# Interface edits in a minibinder against a Leuconostoc methyltransferase

The target was methylated-DNA--[protein]-cysteine S-methyltransferase from Leuconostoc.

Target sequence: MIKYETITFLDGHLTLFERDGHLVFISLANDGVAEFLSEYQGYELEQDTLPVAQLFHEYENGLPVDWTRVPIDFLSGTEFQKSVWRMLNQFKGTLTYSQLAAKVGRPRAIRAVASAVGKNPLPIINACHRILPKSGGAGKFRYGTLVKTQLLTLEGIKID

Starting binder sequence: SRALEELEEAIASPERWSDPRSRSNYAYMLYVAALLERSGDVEGLRRLYEAVARARERNGGKLPDELARVFDQAARILARQ

Structure prediction before any mutation:
């Protein structure tokens, strides 16, 4: 039911998960299948070659990618979480967490927005790496600050 | 399909090939080629190959590196058909 492929990416691993031609989960963990199974229950997985992997290879080589052209879906999440994740797919440039909260219509829910950003099921495509702390620096990222900095560098975004 | 028509139009003008929008189309073309291969759409692959071949001819036999990869990938896949 869900097809997955693990590729080499940024001197590590990227695991992509598709259902019915839609990307549903992306892991930058060393064992992305284990991360998927820790997050979701009851899905059958099949290893395959996924055409969408081509876009991640080109992205890592510096080619601009319009991620809004890639079909995505969410296996779970509240409507609030999904509204944050959809905004992460659409916005341009960088935002602070308070700016993102304003954009999703919840300007006072900054902690809840930050929590949703940290649970983003589709890093890279939903650009949680471009959400930056007001205080400066790269800030937190689910897969570590080094990977966040690498993604920002690929996109030509300078920090500090 | 309409995706192929849009991509064909995007590569028709060599003077715009270094434009950021044109460059994002190349990544998308590589993805579309992989989708067409996966689905067994030989005619779609041939159409993509021929569109890049025509653009190459219009530009004196030269392509930017990204389009050259699209061309080579399509050619390799078609040779196995």
């Amino acid at each position: 039911m869900i097809k997955y492929e693990t590729i080499t990416f940024l001197d590590g691993h990227l695991t992509l998960f598709e259902r019915d031609g839609h990307l549903v989960f992306i892991s930058l963990a060393n064992d992305g299948v284990a991360e998927f199974l820790s997050e979701y229950q009851g899905y059958e997985l099949e290893q395959d070659t996924l055409p969408v992997a081509q876009l991640f290879h080109e992205y890592e080589n510096g080619l601009p990618v319009d991620w809004t052209r890639v079909p995505i879906d969410f296996l779970s999440g509240t409507e609030f979480q999904k509204s944050v994740w959809r905004m992460l797919n659409q916005f341009k440039g960088t935002l602070t967490y308070s700016q993102l909260a304003a954009k999703v219509g919840r300007p006072r829910a900054i902690r809840a927005v930050a929590s949703a950003v940290g649970k983003n099921p589709l890093p890279i495509i939903n650009a949680c790496h471009r959400i930056l702390p007001k205080s400066g620096g790269a800030g937190k990222f689910r897969y570590g600050t080094l990977v966040k900095t690498q993604l920002l560098t690929l996109e030509g975004i300078k920090i500090d | 399909s309409r995706a192929l028509e849009e991509l064909e139009e995007a590569i028709a003008s060599p003077e715009r090939w270094s434009d950021p929008r044109s460059r994002s189309n190349y990544a998308y073309m590589l993805y579309v080629a992989a989708l067409l291969e996966r689905s067994g759409d030989v005619e779609g692959l041939r159409r993509l190959y021929e569109a890049v071949a025509r653009a190459r001819e219009r530009n004196g036999g030269k392509l930017p590196d990204e389009l050259a990869r699209v061309f080579d990938q399509a050619a390799r896949i078609l040779a196995r058909q």

All structures were modelled, and the binding effects estimated from them have not been tested by experiment.

## 1. Position 30

Changing L to H at position 30, in binder helix 2, gave a predicted loss against the starting design, which served as the initial reference. L30 had rested against target Q54 and E58, whereas histidine reached only Q54. The flat, more polar ring probably covered the aliphatic parts of these side chains less well than leucine. The edit was not kept.

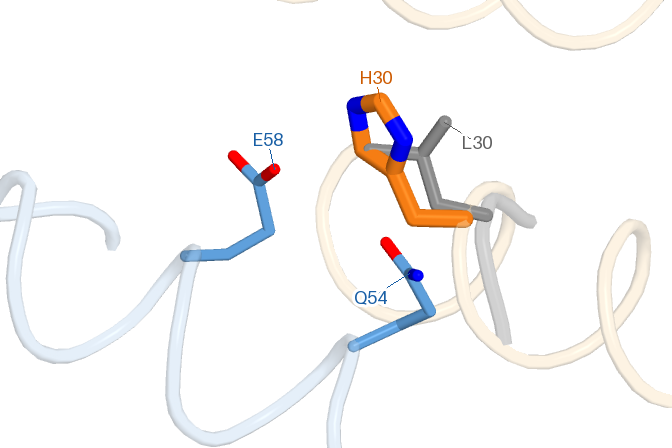
L to H at position 30 near target Q54 and E58, with the old side chain in gray, the new one in orange and target residues in blue. Only one of the repeated predictions is pictured each time, with dashes for its possible hydrogen bonds; some don't hold up in repeat predictions, and the text doesn't count them.

## 2. Positions 35 and 69

The mutant combining L to V at position 35 with R to N at position 69 ranked far lower and was discarded. In the reference, binder L35 touched target P51, and binder R69, in helix 4, formed a salt bridge with target E58. The mutant could not be placed reliably on the target. Losing that charge pair, or putting a β-branched valine in helix 2, may have been responsible.

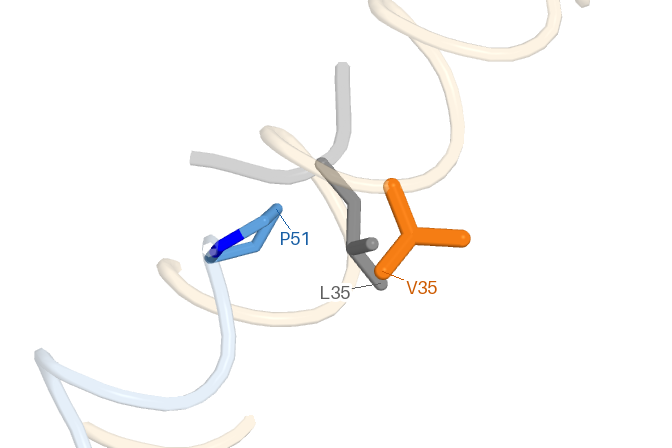
L to V at position 35, shown with target P51.

## 3. Positions 38 and 66

Together, R to V at position 38 and E to K at position 66 were predicted to diminish binding. Valine preserved the contact with target P51 and removed a positive charge near target K3, but gave up the salt bridge to target D48. Binder K66 paired with target E58, whereas E66 had lain against target L63. The new charge pair apparently did not make up for what was lost, and the reference was unchanged.

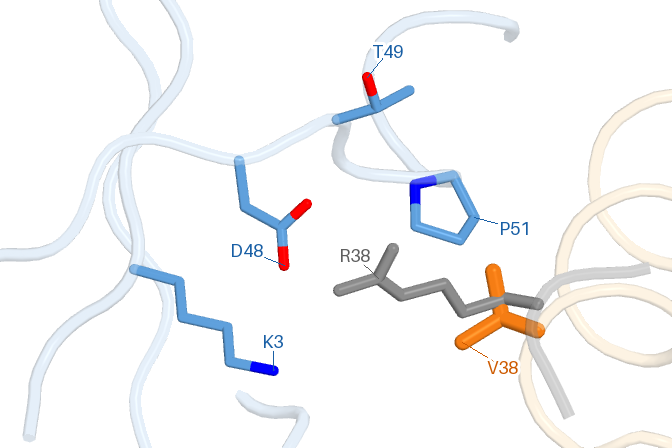
R to V at position 38, shown with target K3, D48, T49 and P51.

## 4. Positions 21 and 27

The edits R to E at position 21 and A to V at position 27 produced a predicted gain, and this mutant became the reference. Neither residue at position 21 engaged the target consistently. Valine met target E58 and L63, as alanine had, while binder L30 lost touch with target Q54. These contacts did not explain the gain, and neither edit could be credited alone.

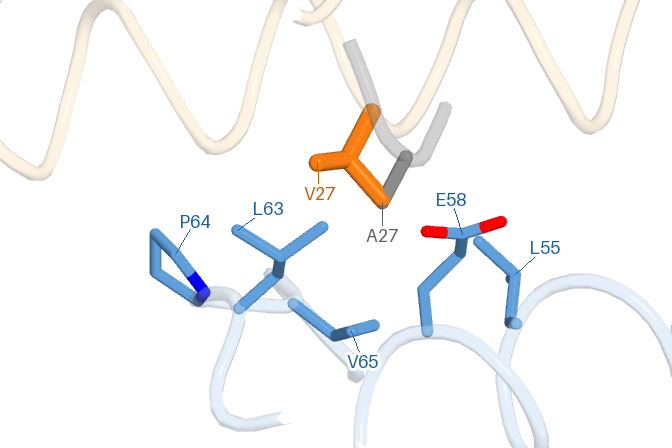
A to V at position 27, shown with target L55, E58, L63, P64 and V65.

## 5. Position 74

With A to L at position 74, in helix 4, the mutant ranked higher and replaced the reference. Neither alanine nor leucine made a persistent target contact there, but binder L30 regained its contact with target Q54. The effect was presumably indirect, perhaps arising from tighter packing within the binder that helped position helix 2.

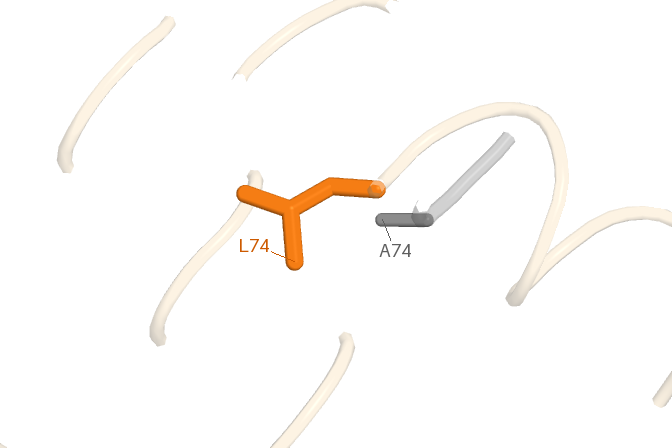
A to L at position 74, with no target residue near enough to be drawn.

## 6. Positions 25 and 34

Introducing N to W at position 25 and A to W at position 34 caused a large predicted loss. Binder N25 had hydrogen-bonded to target R69, while W25 found no stable partner. Binder A34 had touched target P51, but W34 lay against target Q54 and E58, both of which binder L30 lost. The indole seemed to crowd out the leucine, although the missing hydrogen bond could also have mattered. Both edits were dropped.

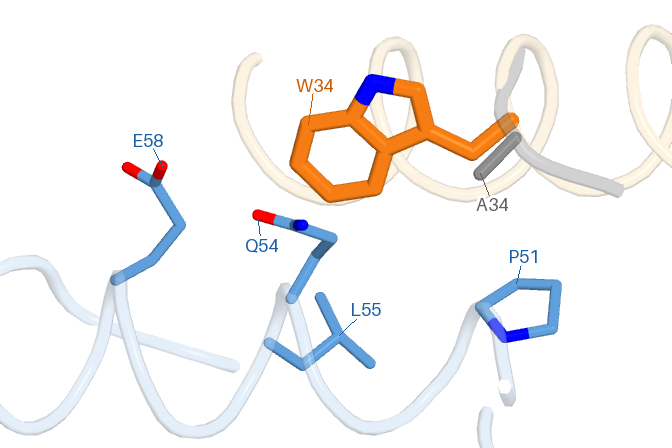
A to W at position 34, shown with target P51, Q54, L55 and E58.

## 7. Positions 27 and 35

The reversion V to A at position 27, made with L to E at position 35, was predicted to boost binding, and both edits entered the reference. A27 kept target E58 but released target L63, which binder Y26 now touched, and binder S24 gained contact with target V65.

Binder E35 stayed against target P51, though near the like-charged target E18. Binder R38 formed a salt bridge with E18, leaving behind its bridge to target D48, its hydrogen bond to the backbone of target T49 and its proximity to target K3. A small resettling of helix 2 may have underlain the gain, but the two edits were not tested separately.

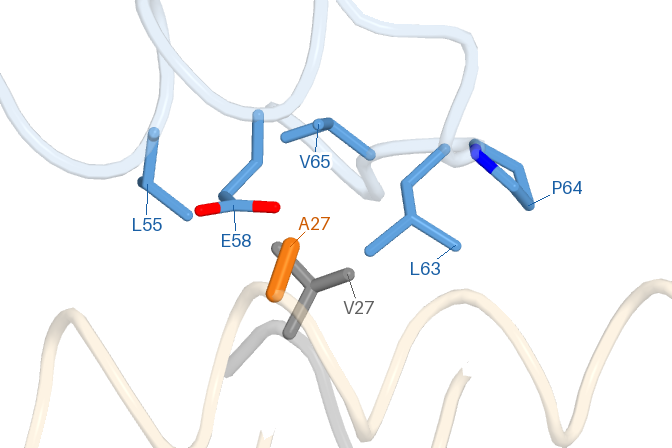
V to A at position 27, shown with target L55, E58, L63, P64 and V65.

## 8. Positions 30 and 69

A mutant carrying L to P at position 30 and R to D at position 69 ranked far lower and was set aside. It had no well-defined bound arrangement. In the reference, binder L30 covered target Q54 and E58, and binder R69 paired with that same glutamate. Proline tends to break helices, and aspartate would be expected to repel E58, so either edit could have disrupted this region.

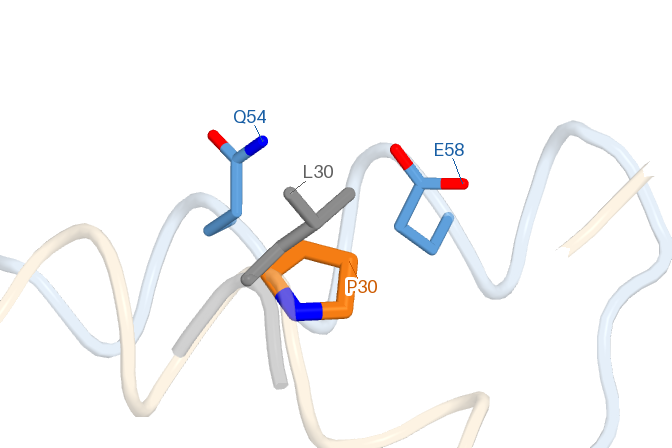
L to P at position 30 near target Q54 and E58, with the mutant superimposed on the reference pose.

## 9. Position 34

The single edit A to F at position 34 left the ranking essentially unchanged and was not adopted. Phenylalanine retained the contact with target P51 and extended to target Q54. The position evidently had room for an aromatic ring, but the added surface brought no clear predicted benefit. Unlike the mutant containing W34, this one preserved the contacts of binder L30.

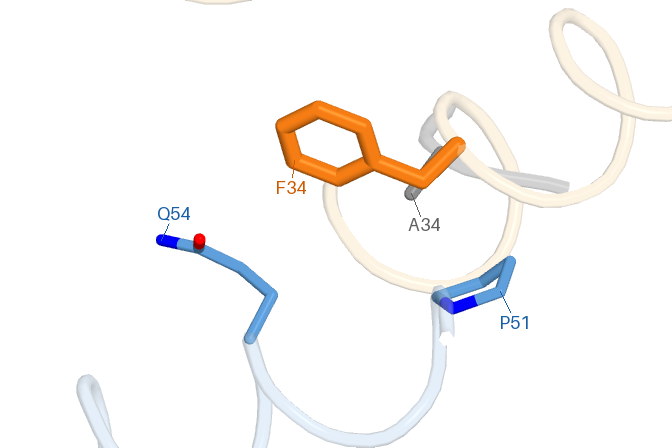
A to F at position 34, shown with target P51 and Q54.

## 10. Positions 25 and 27

Pairing N to Q at position 25 with A to N at position 27 was predicted to diminish binding sharply. No dependable model of the complex emerged, and the reference stood. The longer glutamine may have spoiled the hydrogen bond that binder N25 made to target R69. Alternatively, asparagine, which is polar and a poorer helix former than alanine, may have been ill suited to the close approach to target E58.

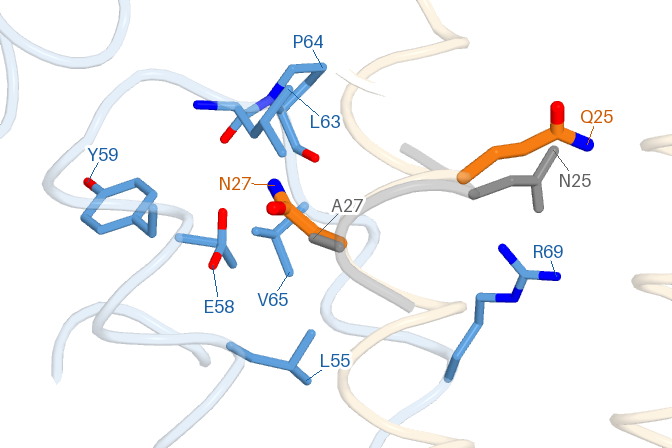
N to Q at position 25 and A to N at position 27, overlaid on the reference pose, with target residues including E58, L63 and R69.

## 11. Position 24

After S to A at position 24, the mutant ranked about level with the reference. Serine had touched target V65, whereas alanine touched the neighbouring P64, and binder R23 gained a contact with target L63. The hydroxyl thus appeared dispensable, with either small side chain fitting against this target loop. Serine was retained.

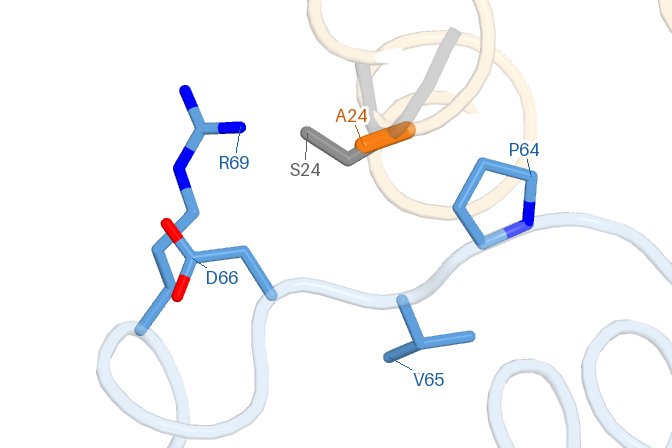
S to A at position 24, shown with target P64, V65, D66 and R69.

## 12. Positions 30 and 73

Combining L to A at position 30 with Q to E at position 73 led to a large predicted loss, and neither edit was kept. A30 still touched target Q54 and E58, while the glancing contact of binder Q73 with those residues disappeared. Binder R23 gained a hydrogen bond to the backbone of target G62. These modest changes did not readily explain so large a drop. Alanine probably buried less surface, and E73 may have been repelled by target E58.

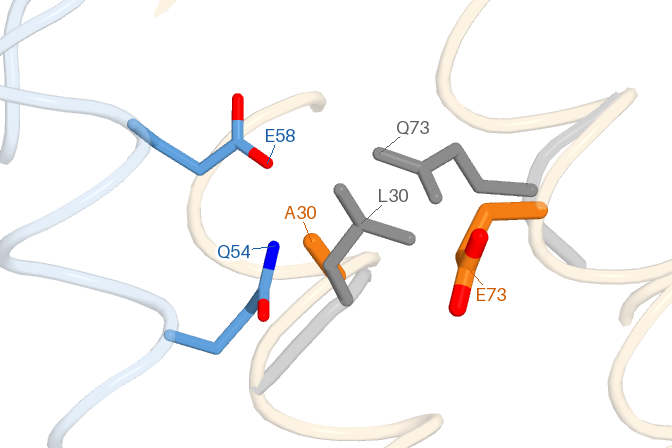
L to A at position 30 and Q to E at position 73, shown with target Q54 and E58.

## 13. Position 35

Changing E to M at position 35 had no appreciable effect on predicted binding, so glutamate remained. Methionine kept the contact with target P51 and removed the like-charge pairing with target E18. Binder R38 left E18 and returned to target D48 and the T49 backbone, again close to target K3. The two arrangements seemed comparable, suggesting that the gain in mutant 7 did not depend specifically on glutamate or on the bridge to E18.

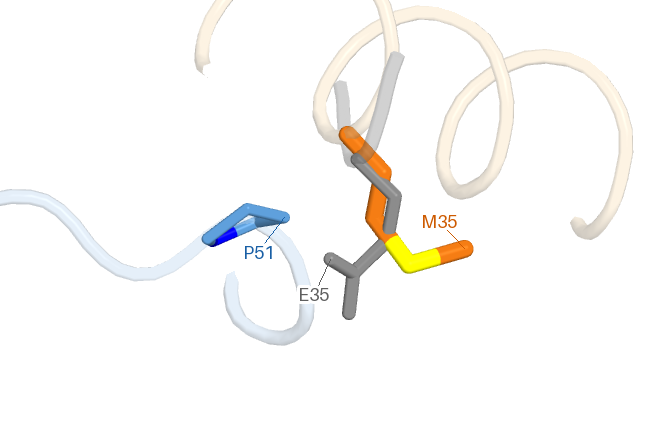
E to M at position 35, shown with target P51.

## 14. Positions 23 and 27

With R to V at position 23 and A to W at position 27, the design ranked far lower and was not carried forward. Its placement on the target was uncertain. In the reference, binder R23 leaned on target P64 and binder A27 sat against target E58. Tryptophan was plausibly too bulky for a site that had accepted alanine and valine, though a contribution from position 23 could not be excluded.

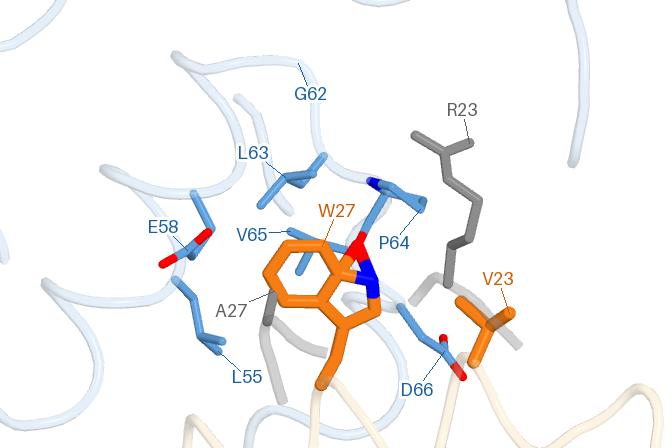
R to V at position 23 and A to W at position 27, overlaid on the reference pose, with target residues including E58, L63 and P64.

## 15. Position 28

On its own, Y to D at position 28 was predicted to diminish binding greatly, and the reference was retained. Binder Y28 had lain against target R69, whereas the mutant adopted no reliable binding mode. Although aspartate could in principle pair with arginine, the result suggested that the reach and broad aromatic surface of tyrosine mattered more than an opposite charge.

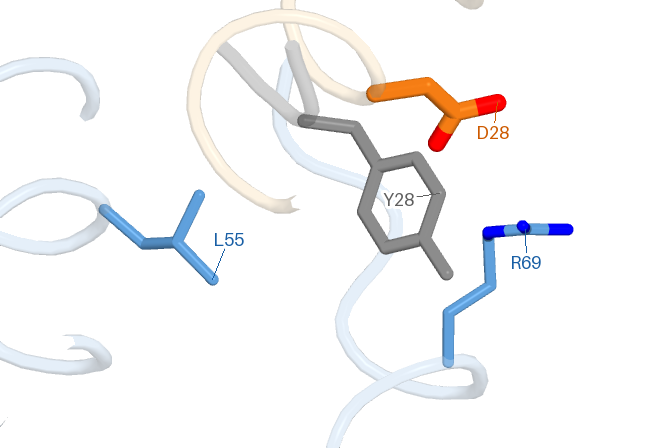
Y to D at position 28, shown with target L55 and R69.

## Final design and target preferences

The best design overall was mutant 7, which ranked far higher than the start and had a confidently modelled interface. It carried R to E at position 21, L to E at position 35 and A to L at position 74, with position 27 back at alanine. Its model also showed a salt bridge from binder E6 to target R69, which was not traced to a particular edit.

Final binder sequence: SRALEELEEAIASPERWSDPESRSNYAYMLYVAAELERSGDVEGLRRLYEAVARARERNGGKLPDELARVFDQLARILARQ

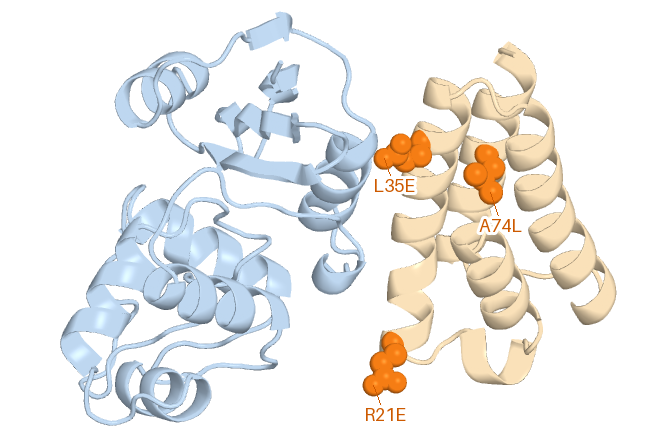
The final complex, with the target in pale blue, the binder in pale orange and side chains that differ from the start as orange spheres.

The predictions favored an interface carried by binder helix 2. The clearest preference was for Y28 against target R69 and L30 against target Q54 and E58, since single edits at each ranked lower. Binder Y31 lay on target P51, V52 and L55 but was never varied. Paired edits suggested, less directly, keeping a small nonpolar residue at position 27, binder N25 to hydrogen-bond with target R69, binder R38 to pair with target E18 or D48, and binder R69 to pair with target E58.

The models allowed more freedom at positions 24 (serine or alanine), 34 (alanine or phenylalanine) and 35 (glutamate or methionine), and favored leucine over alanine at position 74 despite its lack of lasting target contact. They disfavored histidine at position 30 and aspartate at position 28. With less certainty about the individual edits, they also argued against proline or alanine at position 30, tryptophan at positions 25, 27 and 34, and new acidic residues at binder positions 69 and 73, near target E58.